A proline sits in a helix on the surface of aminoglycoside 3'-phosphotransferase from Bacteroidota, offering a small nonpolar ring amid acidic and polar neighbours. This enzyme is the target, and the binder is a nanobody (VHH), followed here through a ranked series of variants. Every structure and every change in binding comes from a computational model that judges predicted interfaces, and nothing is measured.

Target sequence: MDISKDVKNQLDKYFGNYTTTQISGGSTNAELFRVTTDESKSFILKKQIYSNHNVSLKYDYQNYLWLDVKIPVPKIIFYEQLSDFELLCMTELQGKTLEYYFDKIETEEIIKQYAISLKKLHSLKIDNTALVQHLDLKISKARFNLDSGLIDFTDLQPENQTYSPEELFVKLLSIKPSDYELVFTHGDYCFDNLIFDNHNLSGFIDIGNGGIADKYQDIALAVRNIRDNFRPEMVDIFYKVYGLDKPNKNKIEFYILLDEFF

Starting nanobody: QVQLQESGGGLVQAGGSLRLSCAASGSLFRAVWIGWYRQAPGKEREFVAAIQRDGETYYRDSVKGRFTISRDNAKNTVYLQMNSLKPEDTAVYYCAAHRAIGHKREIYWGQGTQVTVSS

In silico complex, binder last:
């Protein structure tokens, strides 16, 4: 409800008359607010407390800047680091998450749009100015999360709940891929992170885990999201529309398992 | 607004059997998977068994062959048949349903039902 004086001081640098409304949907250690101006313009403000557990909002900021004018994403208004927290302010995309449409349009169409949107992202020309998401660093972070007791084991896939945490990490290392098809990945590609205005993609959000990595980082999460929400055979629609003649099931298994540590 | 309701717990002699029920309301029965967990006094909650929407089942090693999870789609109910019970099975048993929401699953817990196995 109330924003702190420090948050108000930052907003006042960028906006004239405005109101703020706290919205739900953030993860741990983050708060989301809608900023509404007199011109009926709407913005999203993300406030995140510094933590060894979280990825800094500076990576969201860097990724949104790199993606700007290449693919639909929010435009950044400001990014600020304060003593106790970070602020990222951006335009609000028009529309609703793709999940909102689950009971409003046919499943096949949802999955087609999910695949089309990912293919568009993965088709961007990459260069050495994009952030790189190094797999070995991500595996090291998975180890850190395990050792620090940061993993909610009740949230794992049921087959993984039959293993101890150490057994799962040993399994992860045993199926680690040795080759990569590098693209700009979303890093957290789920139905919640796509905004659609009816049938048109308004853009991608929550890009902080994004960067250059194997395309299966995103494909694996997409496959899991389809399996989680629809009949398993619907994954074949995703493969066809994305353009995977022979899906690499070992990589899919690896990246799904890797995500369990986060 | 959506609820899980456990029933079927109680006191039983070692070697006996109990059948736990988890009635789910609304869309929660159509969750990604529904599972049973248990918590003994002074111990952490542990996984017991789960059944996926497609019928695939998973069990903790210590209960394989003794416990069977099943679902009745007409009644929106998941069962845990517990046979050859041991004093070590004594715990509060919780039903949980896992819905996919965004990038994280949302977990809904029942209130729990006590199972006590006497020697």
């Amino acid at each position: 409800m109330d924003i702190s004086k420090d948050v108000k001081n930052q907003l006042d640098k960028y906006f004239g008359n405005y109101t703020t409304t706290q919205i739900s949907g953030g993860s741990t250690n983050a708060e989301l607010f809608r900023v509404t101006t007199d011109e009926s313009k709407s913005f999203i403000l993300k406030k995140q407390i510094y933590s060894n557990h979280n990825v800094s909002l500076k990576y969201d900021y860097q990724n949104y800047l790199w993606l700007d004018v290449k693919i639909p994403v929010p435009k950044i208004i400001f990014y600020e680091q304060l003593s106790d927290f970070e602020l990222l302010c951006m335009t609000e995309l028009q529309g609703k998450t793709l999940e909102y449409y689950f009971d409003k349009i046919e499943t096949e169409e949802i999955i087609k749009q999910y695949a089309i949107s990912l293919k568009k992202l993965h088709s961007l020309k990459i260069d050495n100015t994009a952030l790189v998401q190094h797999l070995d660093l991500k595996i090291s972070k998975a180890r850190f999360n395990l050792d620090s007791g940061l993993i909610d084991f009740t949230d794992l896939q049921p087959e993984n709940q039959t293993y101890s945490p150490e057994e799962l990490f040993v399994k992860l290392l045993s199926i680690k891929p040795s080759d990569y098809e590098l693209v700009f990945t979303h890093g957290d590609y789920c139905f919640d992170n796509l905004i659609f205005d009816n049938h048109n993609l308004s853009g991608f959000i929550d890009i902080g885990n994004g960067g250059i990595a194997d395309k299966y980082q995103d494909i694996a999460l997409a496959v899991r999201n389809i399996r989680d929400n629809f009949r398993p055979e619907m994954v074949d629609i995703f493969y066809k529309v994305y353009g995977l003649d022979k899906p690499n099931k070992n990589k899919i298994e690896f990246y799904i398992l890797l995500d369990e540590f986060f | 607004q959506v609820q899980l309701q456990e029933s079927g717990g109680g006191l039983v002699q070692a070697g006996g059997s109990l059948r736990l029920s988890c009635a789910a309301s609304g869309s929660l029965f159509r969750a990604v998977w529904i599972g049973w967990y248990r918590q003994a006094p002074g111990k952490e909650r542990e996984f017991v068994a789960a059944i996926q929407r497609d019928g695939e089942t998973y069990y903790r090693d210590s209960v394989k062959g003794r416990f069977t999870i099943s679902r009745d789609n007409a009644k929106n109910t998941v069962y845990l048949q517990m046979n050859s019970l041991k004093p070590e099975d004594t715990a509060v048993y919780y039903c949980a349903a896992h819905r996919a929401i965004g990038h994280k699953r949302e977990i809904y817990w029942g209130q729990g039902t006590q199972v006590t196995v006497s020697s």

Residues are numbered sequentially along each chain, not by an antibody scheme. The proline is the target's P158, in a stretch from T154 to Q161 that meets the nanobody's framework and its binding loops, CDR1 to CDR3. The loops also reach a second patch around the target's D228.

## Trial 1: R53N+G102H

R53N+G102H gives a poorer predicted binder than the start. In CDR2, R53 hydrogen-bonds to the backbone of the target's D228 and F230, while G102 in CDR3 only grazes the target's E99, C190, D192 and N225. Asparagine may be too short to reach that backbone, and histidine may crowd a place where glycine fits. The variant cannot be placed reliably, and neither mutation can be blamed alone.

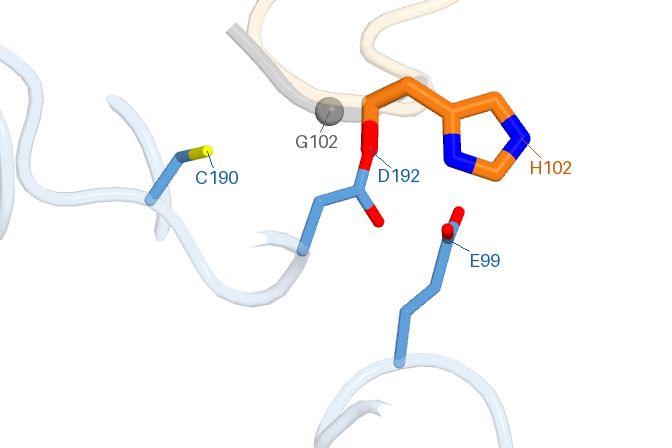
G102H is shown near E99, C190 and D192, with the binder's old residue in gray, the new side chain in orange and these target residues in blue. Dashes in these pictures mark polar contacts in a single prediction; only those that persist from model to model count as bonds in the text.

## Trial 2: R53K

With R53K, predicted binding is about the same. Lysine keeps the hydrogen bond to the backbone of the target's D228 but lacks arginine's bond to F230. A long, positive hydrogen-bond donor seems sufficient here, and the F230 contact appears dispensable. The start remains the best design so far, so R53 stays.

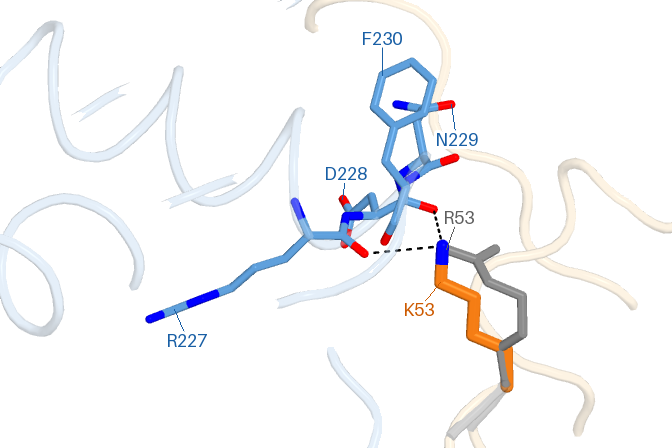
R53K is shown beside the target's R227, D228, N229 and F230.

## Trial 3: Y58D

The Y58D variant is a poorer predicted binder. Y58, in CDR2, rests against the target's P158 and E159. No dependable structure emerges for the variant, but the likely cost is that aspartate removes a broad ring from the proline and brings a negative charge toward the glutamate.

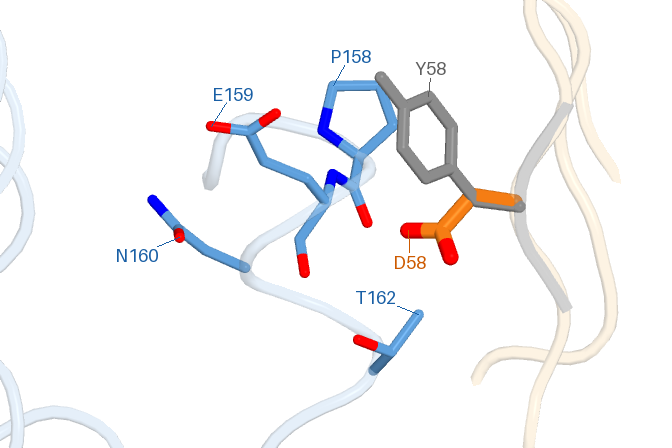
Y58D, laid onto the earlier design's pose, is shown with the target's P158, E159, N160 and T162.

## Trial 4: H103S+R105Y

Changing CDR3 with H103S+R105Y produces a poorer predicted binder. In the start, H103 lies against the target's D188 and C190, and R105 forms a hydrogen bond to the target's Q157 and a salt bridge, a pairing of opposite charges, with D228. Serine offers less surface than histidine, and tyrosine carries no positive charge. The new contacts are uncertain, and this trial cannot say which change matters.

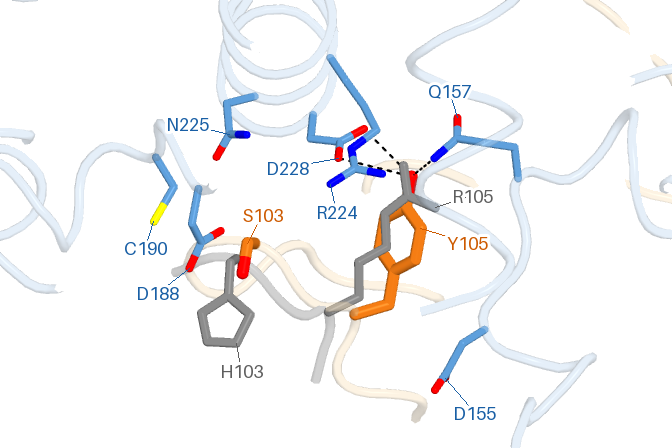
H103S+R105Y is shown among the target's D155, Q157, D188, C190, R224, N225 and D228.

## Trial 5: Q52H+R105N

Q52H+R105N is a far poorer predicted binder. The original Q52 in CDR2 touches the target's P158, while the binder's R105 spans the two patches by reaching Q157 and D228. Asparagine is plausibly too short to cover that distance, and histidine may sit awkwardly by the proline. With the mutations made together and no trustworthy pose, both explanations stay open.

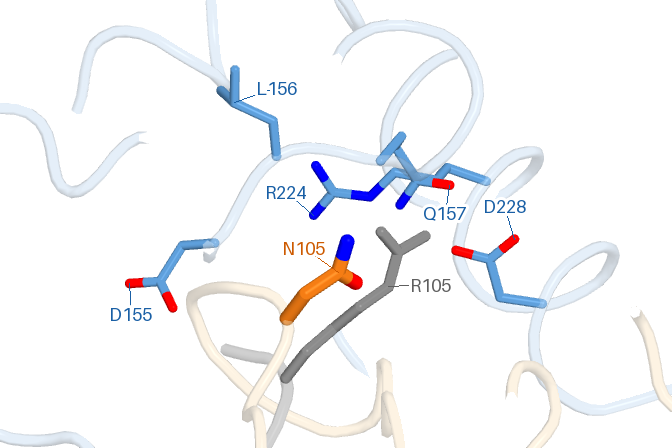
R105N is shown with the target's D155, L156, Q157, R224 and D228.

## Trial 6: W33L

W33L alone makes the nanobody a much poorer predicted binder. W33, in CDR1, lays its large ring system against the target's P158 and Q161. Aromatic faces pair well with proline rings, and leucine, though hydrophobic, is smaller and not flat. The model finds no convincing placement for the variant, so the loss of that shape is an inferred cause.

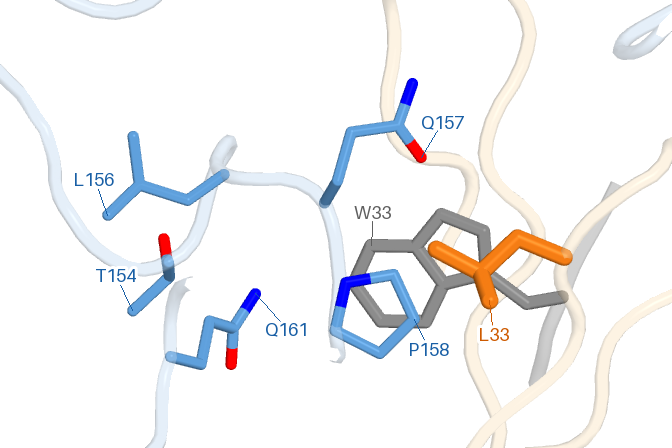
W33L is shown against the target's T154, L156, Q157, P158 and Q161.

## Trial 7: H98K

A far poorer predicted binder results from H98K. H98, in CDR3, makes only glancing contact with the target's T154, and the lysine variant has no reliable pose. The contacts do not explain so large a loss. One possibility is that histidine helps hold CDR3 in shape.

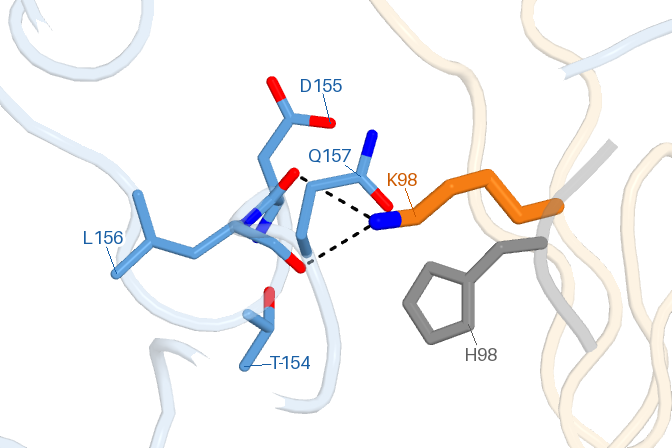
H98K is shown near the target's T154, D155, L156 and Q157.

## Trial 8: V32I+Y58V

The pair V32I+Y58V yields a much poorer predicted binder. V32 in CDR1 sits against the target's D228, and the binder's Y58 covers P158 and E159. Where the new side chains would lie is unclear. Losing the tyrosine ring is a reasonable suspect, given Y58D, but the extra bulk of isoleucine could contribute too.

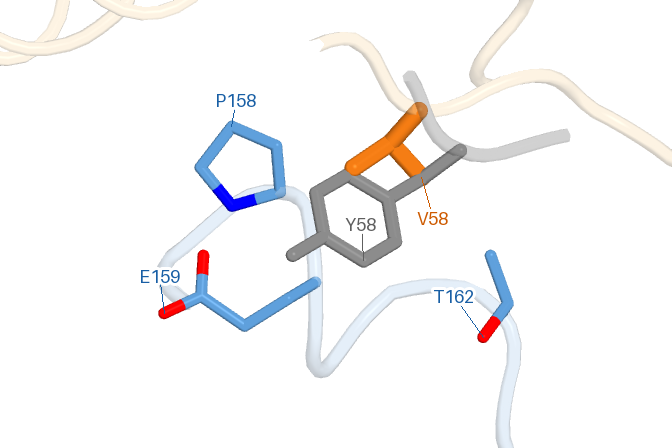
Y58V is shown beside the target's P158, E159 and T162.

## Trial 9: Y58R

Y58R leaves the nanobody a poorer predicted binder. Arginine could in principle trade tyrosine's packing on the target's P158 and E159 for a salt bridge to that glutamate, but no well-defined complex is predicted. Since both a negative and a positive replacement lose ground, ring shape seems to matter more here than charge. The start is still the best design so far.

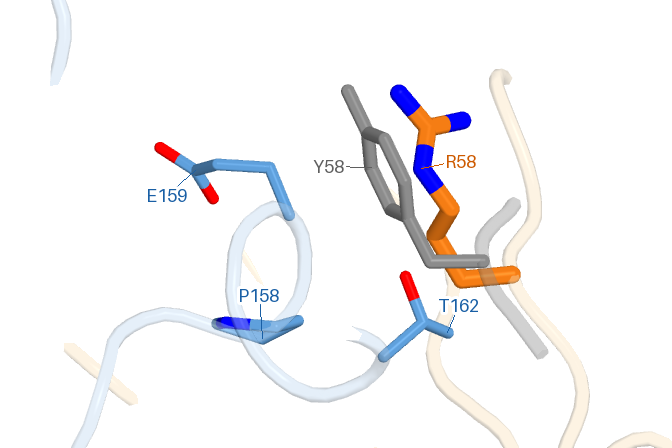
Y58R is shown with the target's P158, E159 and T162.

## Trial 10: Q52Y

Q52Y makes the nanobody a far better predicted binder. Like glutamine, tyrosine at this CDR2 position contacts the target's P158, and it adds a hydrogen bond to E159. Its chemistry probably suits both neighbours, with a flat ring for the proline and a hydroxyl for the carboxylate.

The surroundings adjust too. The binder's Y37 gains a hydrogen bond to the backbone of the target's T154, and the binder's A50 now meets P158, while its W33 loses touch with the target's Q161. Some of the gain may therefore come from a better seating of the whole face. Q52Y is carried forward.

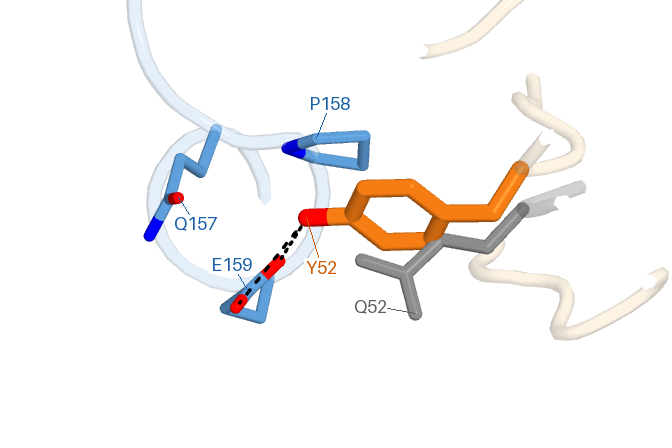
Q52Y is shown next to the target's Q157, P158 and E159.

## Trial 11: I107K

Adding I107K gives a better predicted binder. I107, in CDR3, rests on the target's T154 and D155, a nonpolar side chain on a polar, acidic surface. Lysine instead forms salt bridges with the target's D152 and D155 and a hydrogen bond to T154. This match of charges is the likely source of the gain. The best design so far now carries Q52Y+I107K.

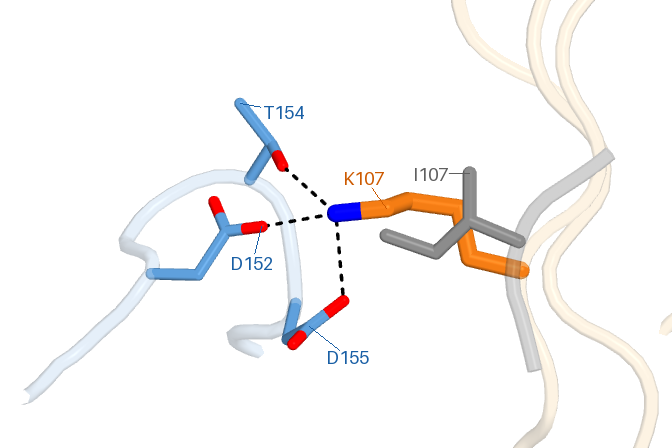
I107K is shown with the target's D152, T154 and D155.

## Trial 12: R105Y

On its own, R105Y leaves predicted binding essentially unchanged. In the best design so far, R105 bonds to the target's Q157 and pairs with D228, but it also presses against the target's R224, another positive charge. Tyrosine lies against Q157 and D228 and hydrogen-bonds to the latter. Elsewhere, the binder's H103 gains contact with the target's D188, and the binder's A100 loses contact with D228.

Relief from charge repulsion may offset the lost salt bridge. The result also points toward H103S as the problem in trial 4, although the surrounding design differs. R105 is retained.

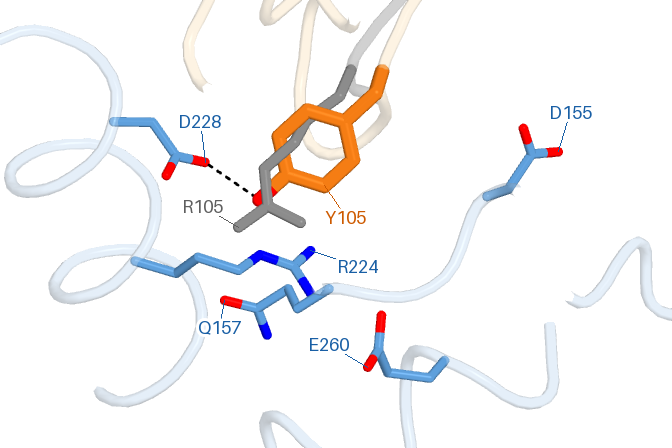
R105Y is shown among the target's D155, Q157, R224, D228 and E260.

## Trial 13: V32Y

The V32Y variant is a poorer predicted binder than the best design so far. Valine in CDR1 touches the target's D228, whereas tyrosine reaches R227 as well, and the backbone of the binder's A100 gains a hydrogen bond to the target's N229. These added contacts do not account for the loss. The large ring may fit less comfortably than valine, a reminder that touching more of the target is not always an advantage. V32 stays.

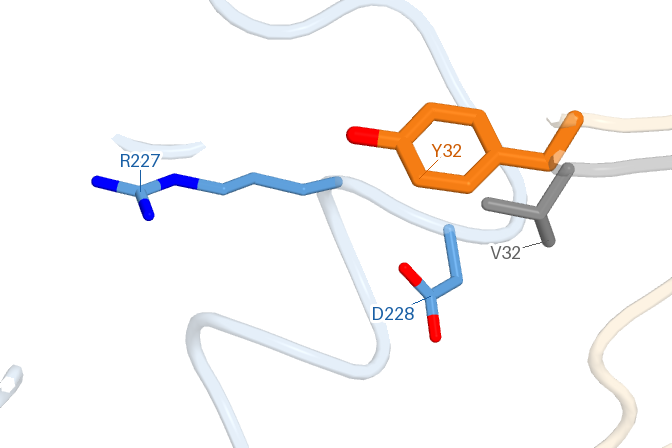
V32Y is shown beside the target's R227 and D228.

## Trial 14: A100P+I101R

Together, A100P+I101R produce a better predicted binder. In CDR3, proline keeps alanine's contact with the target's D228 and extends it to N229. Position 101 stays peripheral: isoleucine skims the target's E99 and D192, and arginine just brushes G25.

Further along the loop, the backbones of the binder's G102 and H103 gain hydrogen bonds to the target's N225 and R224, respectively, and the binder's K104 bonds to the backbone of the target's D259. Proline restricts backbone motion and may favor this loop shape, while arginine may suit the generally acidic surroundings. Neither is tested alone, so the credit belongs to the pair, and both are carried forward.

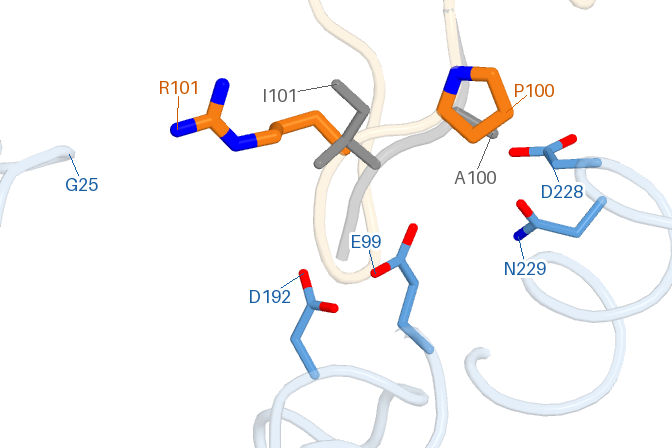
A100P+I101R is shown with the target's G25, E99, D192, D228 and N229.

## Trial 15: W33I

With W33I, the nanobody is a poorer predicted binder. In the best design so far, W33 spreads across the target's L156, Q157 and P158, whereas isoleucine reaches only P158. The binder's R105 also loses its hydrogen bond and packing with Q157, though it is no longer close to the target's positive R224. As with W33L, a smaller aliphatic side chain seems unable to replace the broad ring, which may also help position R105. W33 is kept.

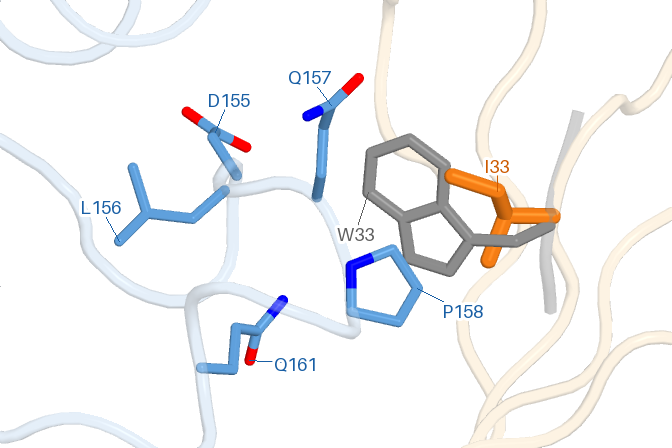
W33I is shown against the target's D155, L156, Q157, P158 and Q161.

## The final design

The best design overall carries Q52Y+A100P+I101R+I107K and is a far better predicted binder than the start, with a confidently modelled interface.

Final sequence: QVQLQESGGGLVQAGGSLRLSCAASGSLFRAVWIGWYRQAPGKEREFVAAIYRDGETYYRDSVKGRFTISRDNAKNTVYLQMNSLKPEDTAVYYCAAHRPRGHKREKYWGQGTQVTVSS

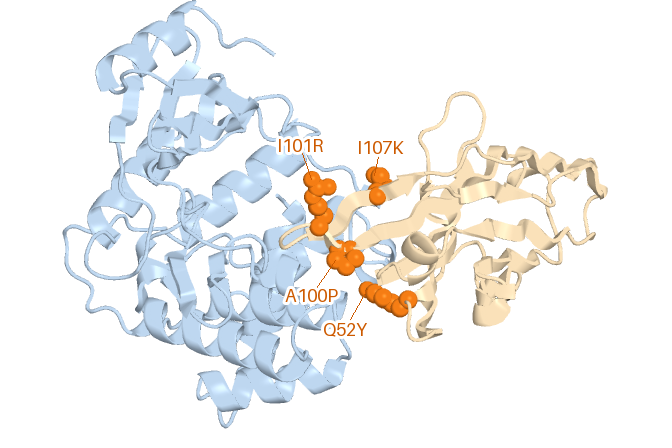
The whole final complex is shown with the target in pale blue, the binder in pale orange and the side chains that differ from the start as orange spheres.

## What this target wants

The predictions favor aromatic side chains around the target's P158. On the binder, that means tryptophan at 33 and tyrosines at 52 and 58, with Y52 also hydrogen-bonding to the target's E159. The framework residues Y37, F47 and W109 extend this face over the target's T154 and Q161, though no trial tests them.

Beside the target's D152 and D155, the predictions prefer lysine to isoleucine at binder position 107. Around the target's D228, they accept long hydrogen-bond donors from the binder: arginine or lysine at 53, and arginine or tyrosine at 105. In CDR3 they favor P100 together with R101, a combination in which residues 102 to 104 bond to the target near R224, N225 and D259.

The changes to avoid, by these predictions, are smaller aliphatic residues at binder position 33, charged replacements for the ring at 58, a bulky tyrosine at 32 and lysine in place of H98, even though that histidine hardly meets the target. The mutations V32I, Q52H, R53N, Y58V, G102H, H103S and R105N also call for caution, but each appears only in a pair, so its individual cost is unknown.